Biochemist: The target is a bacterial Ig-like domain-containing protein: MASCKVYVNVMAEFTKDGRLLPRSFIWKDGQVYEIQRVTDVRRAASLKAGGVGIRYTCIVNGRESHLFYEDNNMWFVEER

The starting antibody Fv, numbered sequentially along its heavy (H:) and light (L:) chains, is: VH: EVQLVQSGAEVKKPGASVKVSCKASGYTFTDYSMHWVRQAPGQGLEWIGGIDPEDGEAFYRRKFQGRVTMTADTSTSTVYMELSSLRSEDTAVYYCARVRGPDDLFFGYWGQGTLVTVSS VL: DVQVTQSPSSLSASVGDRVTITCRSSQSLTFAGLFTFLSWYLHKPGKAPQLLIYEASKRASGVPDRFSGSGSGTDFTLTISSLQPEDFATYYCQQDRRLPLTFGQGTKVEIK

A model of the two together, with the target as the first chain:
Amino acid sequence: MASCKVYVNVMAEFTKDGRLLPRSFIWKDGQVYEIQRVTDVRRAASLKAGGVGIRYTCIVNGRESHLFYEDNNMWFVEER
Amino acid sequence: EVQLVQSGAEVKKPGASVKVSCKASGYTFTDYSMHWVRQAPGQGLEWIGGIDPEDGEAFYRRKFQGRVTMTADTSTSTVYMELSSLRSEDTAVYYCARVRGPDDLFFGYWGQGTLVTVSS
Amino acid sequence: DVQVTQSPSSLSASVGDRVTITCRSSQSLTFAGLFTFLSWYLHKPGKAPQLLIYEASKRASGVPDRFSGSGSGTDFTLTISSLQPEDFATYYCQQDRRLPLTFGQGTKVEIK
Repeated sequence: MASCKVYVNVMAEFTKDGRLLPRSFIWKDGQVYEIQRVTDVRRAASLKAGGVGIRYTCIVNGRESHLFYEDNNMWFVEER
Repeated sequence: EVQLVQSGAEVKKPGASVKVSCKASGYTFTDYSMHWVRQAPGQGLEWIGGIDPEDGEAFYRRKFQGRVTMTADTSTSTVYMELSSLRSEDTAVYYCARVRGPDDLFFGYWGQGTLVTVSS
Repeated sequence: DVQVTQSPSSLSASVGDRVTITCRSSQSLTFAGLFTFLSWYLHKPGKAPQLLIYEASKRASGVPDRFSGSGSGTDFTLTISSLQPEDFATYYCQQDRRLPLTFGQGTKVEIK
């Protein structure tokens, strides 16, 4: 079964050394989820995205989640 | 080891179609997109399009939209590119190319190339 | 579409020379201050292209140390620190920030 994108509102930090890091997001249930830490940041370019993206591996409530940032300034989480 | 083996050279007349195959081995076929890049004589490299073999969805450069069809056969790990309504400017070497990693759109592995000659 | 343009179109150099090729993009290839979407290839007649550099500065597996890449934003450079006879080829930059994927027009390096 194909995953689907769930676009979410994200509070992000633009750091003084020029990085963009997500800090929290509002899930579709309306709740704010704090990102305890970002453990990996990698490229996520794909045909389906039409090019560039970034995948952030985030710890949220003690669990690993992937948060994606696209070139159109939108953020999503994949839901299975 | 990753290998991409293409079908042999073709000679075609204007208005005909050509279908080039690219058989992949040495990796999980559906994890990586496959692309086609050509080089006409005296010209640079030109991206034609790419296909996600997991679901068969293809994406084409606009100038080829309507003339190109890319398909993937997961049972044989083979990608095909068909180019129709051929003209002399379609004479080129056609390469299949696999992205380096699943999240890349640059090419770490290339087929040997297939010369397609279109002459009247 | 994102255009990438190389300079020079061709050059002649001697074995041992330092060679510099530039690639300029019509749009920034750096995203989120983190990643750069530019690659360099070597292409010899009758052979498939070979990946040299990805993410502007990372050397692909098996590529000799004399090849290095640099740059960010819109301006990028491929440097061959000491040209060898086998480096006679055409070099291409390629962006993968946005579809369609685009290549520079190529830089032909001829050995005197």

Structural biologist: Every structure and outcome here is computed, with nothing measured in a lab.

Biochemist: Any binding benefit from H:F59→W?

Structural biologist: No predicted benefit and no harm, so it isn't kept. The tryptophan, in CDR-H2, lies against target L47 and K48 and hydrogen-bonds to the L47 backbone. The starting Fv has no reliable placement to compare with.

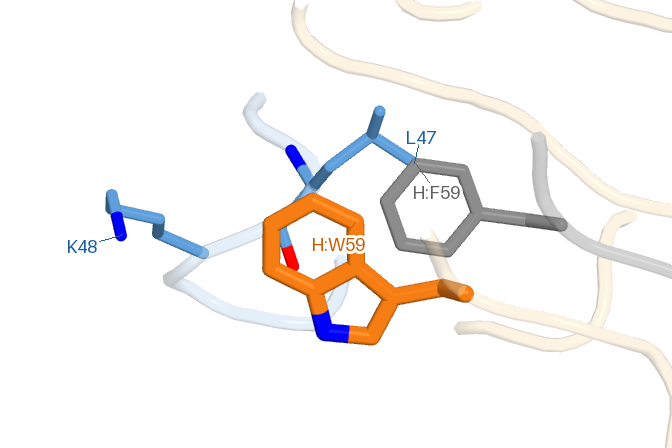
H:F59→W beside target L47 and K48, with the old side chain gray, the new one orange and target residues blue. Here and below, any dashes link polar atoms that lie close in one sampled model; the text follows the consensus of the predictions, so the two can differ.

Biochemist: Does the L:D96→R variant outperform the baseline at binding?

Structural biologist: No, it's predicted to underperform. This reverses a charge in CDR-L3, but neither version docks convincingly, so contacts can't explain the drop.

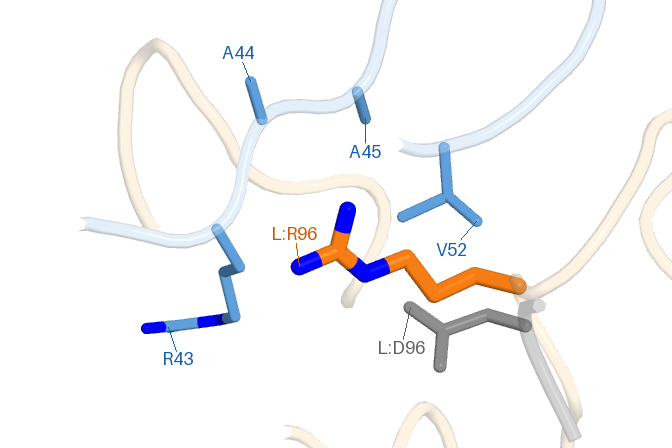
L:D96→R with target R43, A44, A45 and V52.

Biochemist: Briefly, what do L:F31→Y and L:D96→W do to binding?

Structural biologist: They have no predicted effect together. CDR-L1 gains a hydroxyl and CDR-L3 trades an acid for a large ring, yet the pose remains uncertain. The starting design is still the baseline.

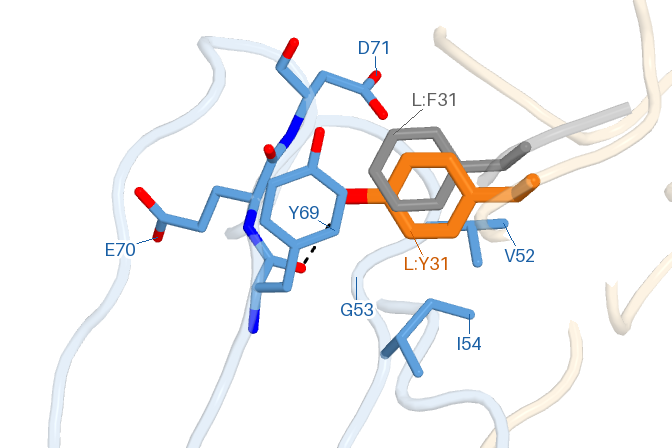
L:F31→Y with target V52, I54, Y69 and D71.

Biochemist: Is binding stronger or weaker with L:R97→Y?

Structural biologist: Stronger in the prediction, and this becomes the baseline. The Fv now has a defined pose, with the CDR-L3 tyrosine resting on target V52 and their backbones hydrogen-bonded. That bond doesn't require tyrosine, so the gain may come from a neutral ring suiting the valine better than a charged side chain does.

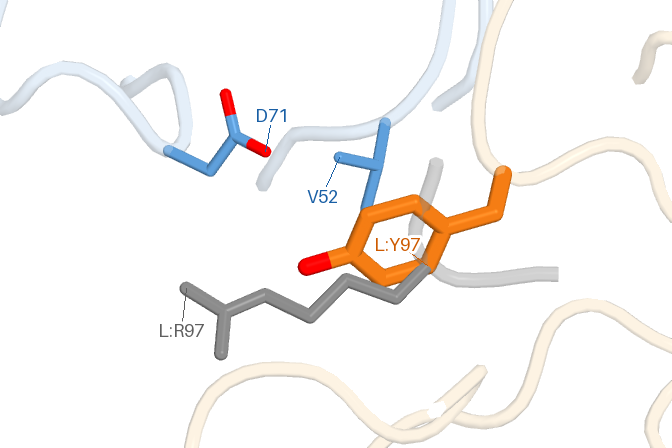
L:R97→Y with target V52 and D71.

Biochemist: Any binding benefit from H:D103→N with H:L105→F?

Structural biologist: Neither benefit nor harm is predicted, and both are left behind. In CDR-H3, H:D103 touches target A44, bonds to the A45 backbone and forms a salt bridge with R55. The neutral asparagine instead contacts R43 and bonds to its backbone. Phenylalanine covers target A45, S46 and L47, as leucine does. Elsewhere, a backbone bond to target L20 appears and a bridge to K48 goes, so the changes may cancel.

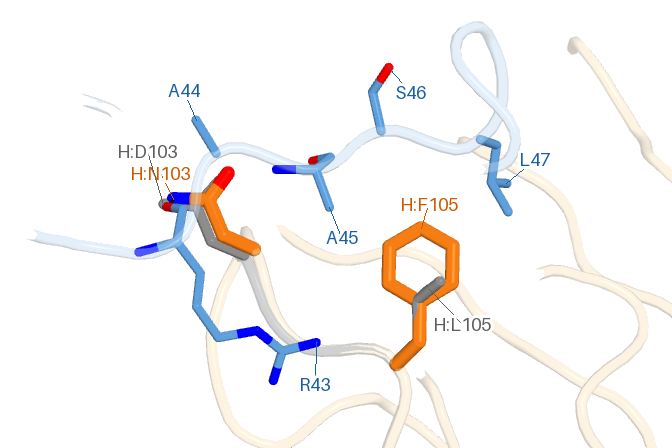
H:L105→F and H:D103→N along target R43 to L47, with the old binder laid onto the new pose.

Biochemist: Does the H:E57→S variant bind better than the baseline?

Structural biologist: No, they're predicted to perform alike, so glutamate stays. Its salt bridge from CDR-H2 to target K48 is lost, and the short serine hardly reaches the lysine. That bridge alone seems dispensable.

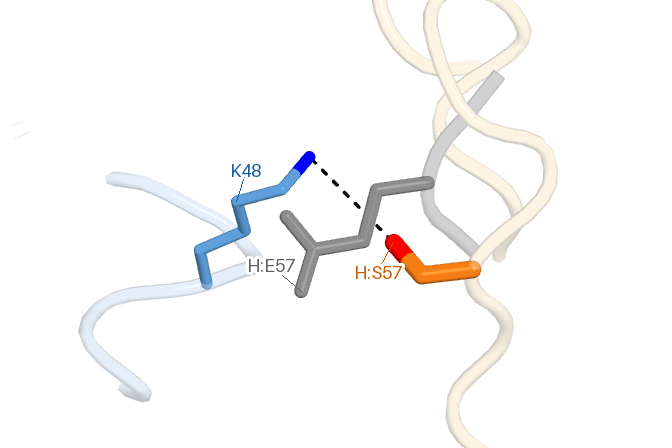
H:E57→S with target K48.

Biochemist: In short, how do H:I51→R and L:F37→L affect binding?

Structural biologist: They improve predicted binding, and both join the baseline. Either residue at H:51 only grazes target L47. In CDR-L1, phenylalanine contacts target R43, A45 and V52, while the smaller leucine keeps just V52. H:L105 now reaches target G51 and L:A32 bonds to the L20 backbone, though H:D52 loses its bridge to K48. Less bulk may let the loops settle differently, but neither mutation is tested alone.

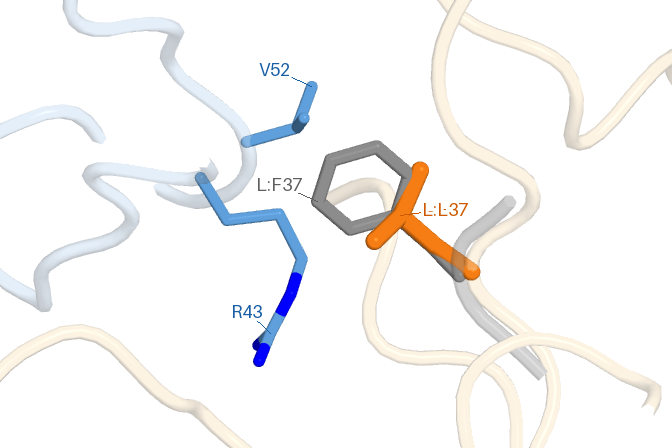
L:F37→L with target R43 and V52, the old binder overlaid on the new pose.

Biochemist: Stronger or weaker binding for H:G101→T, L:F31→V, L:L34→I and L:F35→L together?

Structural biologist: Much stronger, as modelled, and all four carry forward. H:101 makes no lasting target contact before or after. In CDR-L1, L:F31 spreads over target V52 to I54 and Y69 to D71, whereas valine touches only I54. L:I34 keeps target R19 and V41 but gives up I54 and Y56, and L:L35 keeps V41, R42 and I54 but gives up R43.

Meanwhile, H:D52 regains its bridge to target K48, L:D96 makes a backbone hydrogen bond with R43, and L:Y97 hydrogen-bonds to D71, although H:D104 loses a bridge to R43. Compact aliphatic side chains may fit these strands better and let neighbouring loops engage, but the credit belongs to the set.

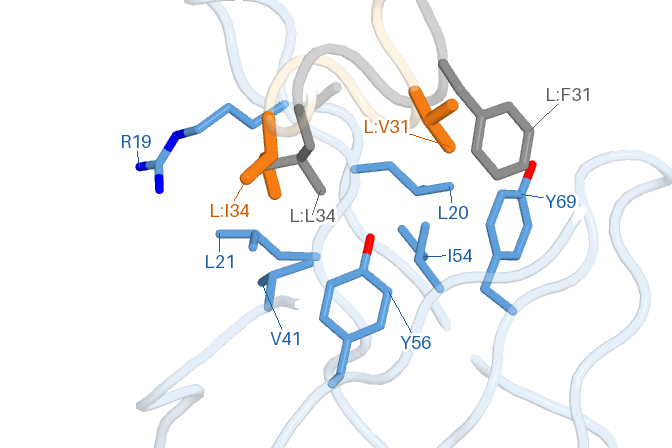
L:L34→I and L:F31→V with target R19, V41, I54, Y56 and Y69.

Biochemist: Does binding benefit from L:I34→M plus L:Y97→K?

Structural biologist: No, the pair is a predicted liability and is dropped. Methionine retains target R19 and V41 and adds L21. Lysine makes a backbone bond with target V52 but lacks tyrosine's hydrogen bond to D71. That loss is a plausible cause, though methionine could contribute.

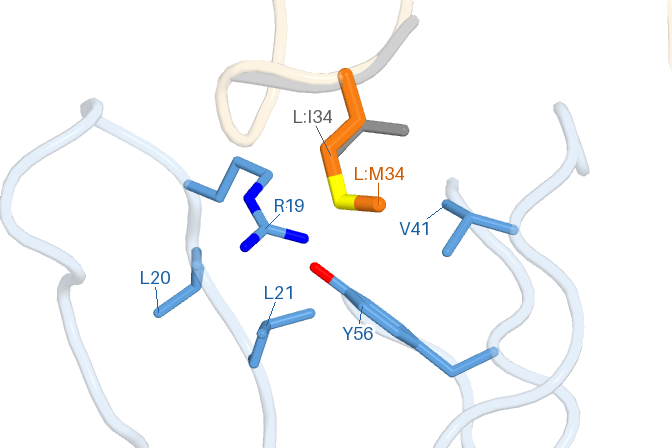
L:I34→M with target R19, L21 and V41.

Biochemist: Does the L:A32→D variant outperform the baseline?

Structural biologist: No, its predicted binding is far worse, so alanine stays. This CDR-L1 alanine pairs backbone to backbone with target L20. Aspartate instead makes a backbone bond with R19 and leans on Y56, and the pose shifts. H:D55 and H:E57 lose their bridges to target K48, while H:E54 gains one. A charged group probably fits poorly beside that strand, with effects reaching the heavy chain.

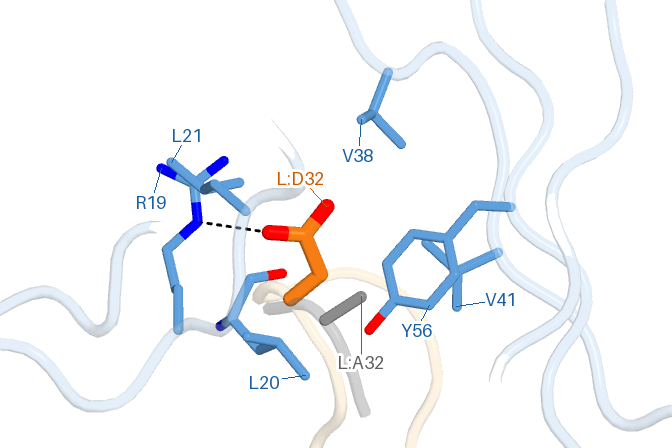
L:A32→D with target R19, L20 and Y56, the old binder superimposed on the new pose.

Biochemist: Briefly, what happens to binding with H:E57→D, H:F59→Y, H:L105→G and L:L99→V?

Structural biologist: It's greatly impaired in the prediction, and none is kept. The shorter acid at H:57 no longer reaches target K48. Tyrosine preserves the ring's contacts with L47 and K48 and adds a bond to the K48 backbone. Glycine removes H:L105's packing against target A45, L47 and G51. Valine only brushes L47 and G50, where L:L99 sits against both and bonds to the G50 backbone. Since serine is tolerated at H:57, I suspect the two lost leucines around target L47, though neither is isolated.

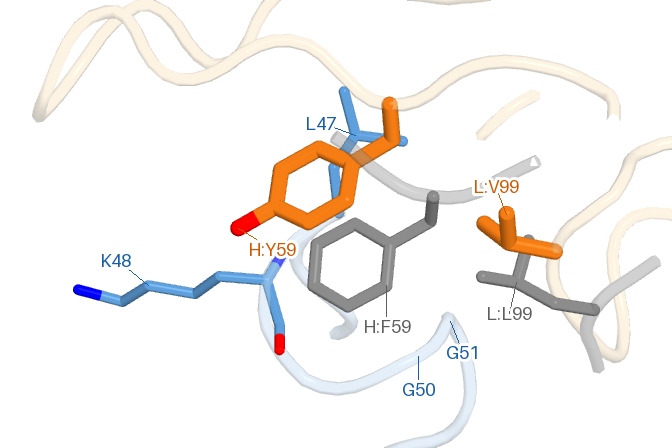
L:L99→V and H:F59→Y with target L47, K48, G50 and G51.

Biochemist: Which word fits binding with H:D52→S and L:D96→Q, stronger or weaker?

Structural biologist: Weaker, by a wide predicted margin, so both aspartates remain. Serine touches target L47 but gives up the salt bridge to K48. Glutamine retains the backbone bond with target R43, while H:D103 loses A44 and L:Y97 loses its bond to D71. Removing two acids near basic target residues may be the cost, but their shares can't be separated.

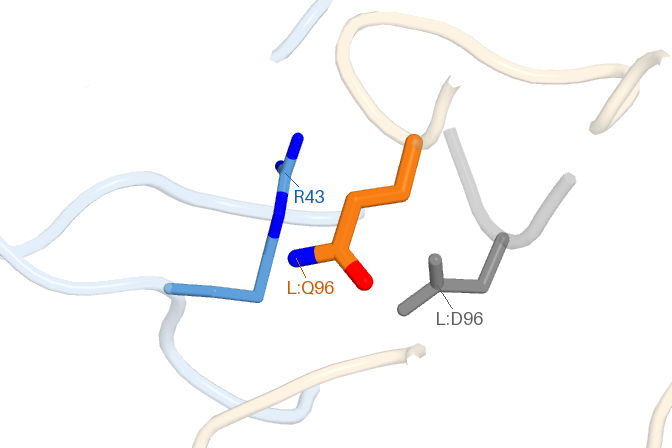
L:D96→Q with target R43.

Biochemist: Any binding benefit from H:S33→V, H:D103→E, L:V31→L and L:G33→Y?

Structural biologist: None. They're a large predicted liability, and the baseline holds. H:33 loses its faint contact with target L47. Glutamate at H:103 bridges to target R42 and R55 but abandons A44 and the backbone bond with A45. L:L31 extends beyond target I54 to V52 and G53, and L:Y33 reaches F14, where glycine just skims G18 and R19. H:L105 moves off target A45 and G51 toward R43. All four side chains grow, which may displace the loops despite the new contacts.

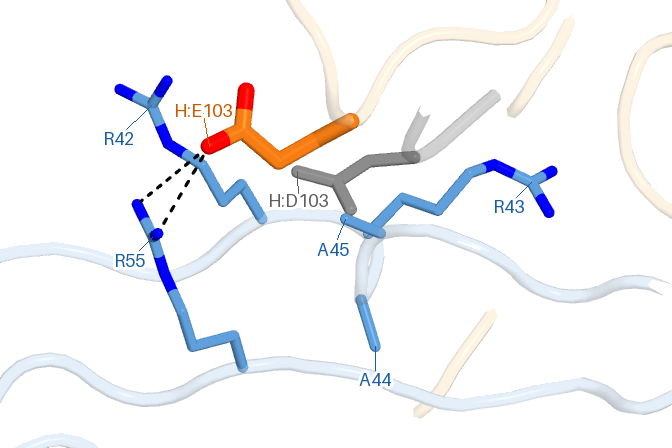
H:D103→E with target R42, A44, A45 and R55.

Biochemist: Does the H:F59→R variant beat the baseline at binding?

Structural biologist: No, it's predicted to fall short and is set aside. Arginine keeps phenylalanine's contact with target L47 but loses K48, and H:D52, H:D55 and H:E57 all lose their bridges to that lysine. Tryptophan is tolerated here in the starting design, which suggests the trouble is positive charge more than size.

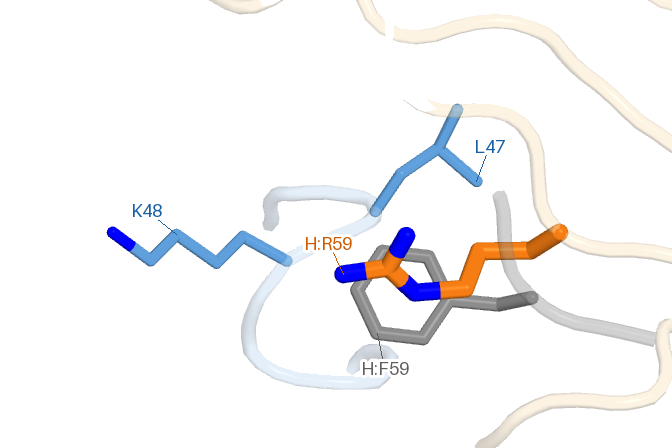
H:F59→R with target L47 and K48.

Biochemist: In brief, what do H:S33→Y and L:E55→Q do to binding?

Structural biologist: They sharply impair predicted binding, and neither is retained. The CDR-H1 tyrosine presses on target L47, which serine scarcely meets, and the CDR-L2 glutamine loses glutamate's slight contact with R43. H:D52 loses its bridge to target K48, H:D103 its contact with A44, and L:Y97 its bond to D71. Crowding, the lost charge or both could be responsible.

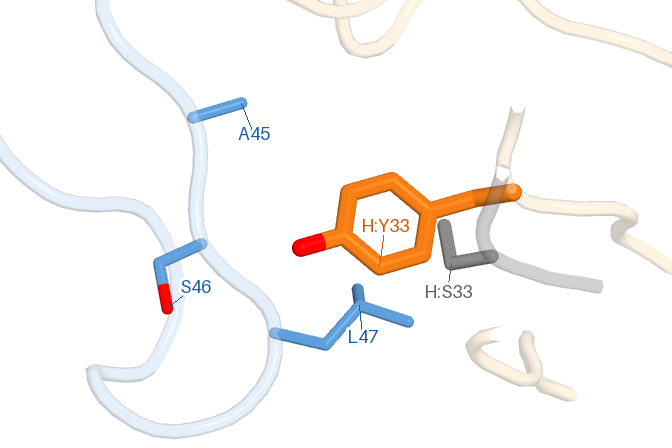
H:S33→Y with target A45, S46 and L47.

Biochemist: Which design is best overall?

Structural biologist: The one carrying H:I51→R, H:G101→T, L:F31→V, L:L34→I, L:F35→L, L:F37→L and L:R97→Y. Its interface is confidently modelled, and it's predicted to bind far better than the start: VH: EVQLVQSGAEVKKPGASVKVSCKASGYTFTDYSMHWVRQAPGQGLEWIGGRDPEDGEAFYRRKFQGRVTMTADTSTSTVYMELSSLRSEDTAVYYCARVRTPDDLFFGYWGQGTLVTVSS VL: DVQVTQSPSSLSASVGDRVTITCRSSQSLTVAGILTLLSWYLHKPGKAPQLLIYEASKRASGVPDRFSGSGSGTDFTLTISSLQPEDFATYYCQQDYRLPLTFGQGTKVEIK

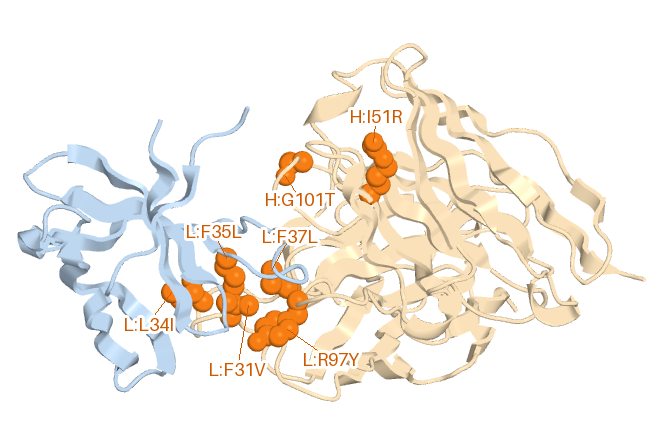
The final complex, with the target pale blue, the binder pale orange and side chains that differ from the start as orange spheres.

Biochemist: So what does this target want from a binder?

Structural biologist: The predictions favor hydrophobic cover for target L47, from leucines at H:105 and L:99 and an aromatic ring at H:59. Acids at H:52, H:55 and H:57 surround target K48, though a single bridge can be spared. Along the strands bearing target V41, R43 and I54, they favor aliphatic residues at L:31, L:34, L:35 and L:37. Target D71 takes a hydrogen bond from L:Y97 and a salt bridge from L:R98. Backbone bonds join L:A32, L:D96, H:D103 and L:L99 to target L20, R43, A45 and G50, respectively.

They disfavor arginine at H:59 or L:96 and aspartate at L:32. Less certainly, because those mutations come in groups, they also disfavor shortening the two leucines, neutralizing H:D52 and L:D96 together, or enlarging H:S33.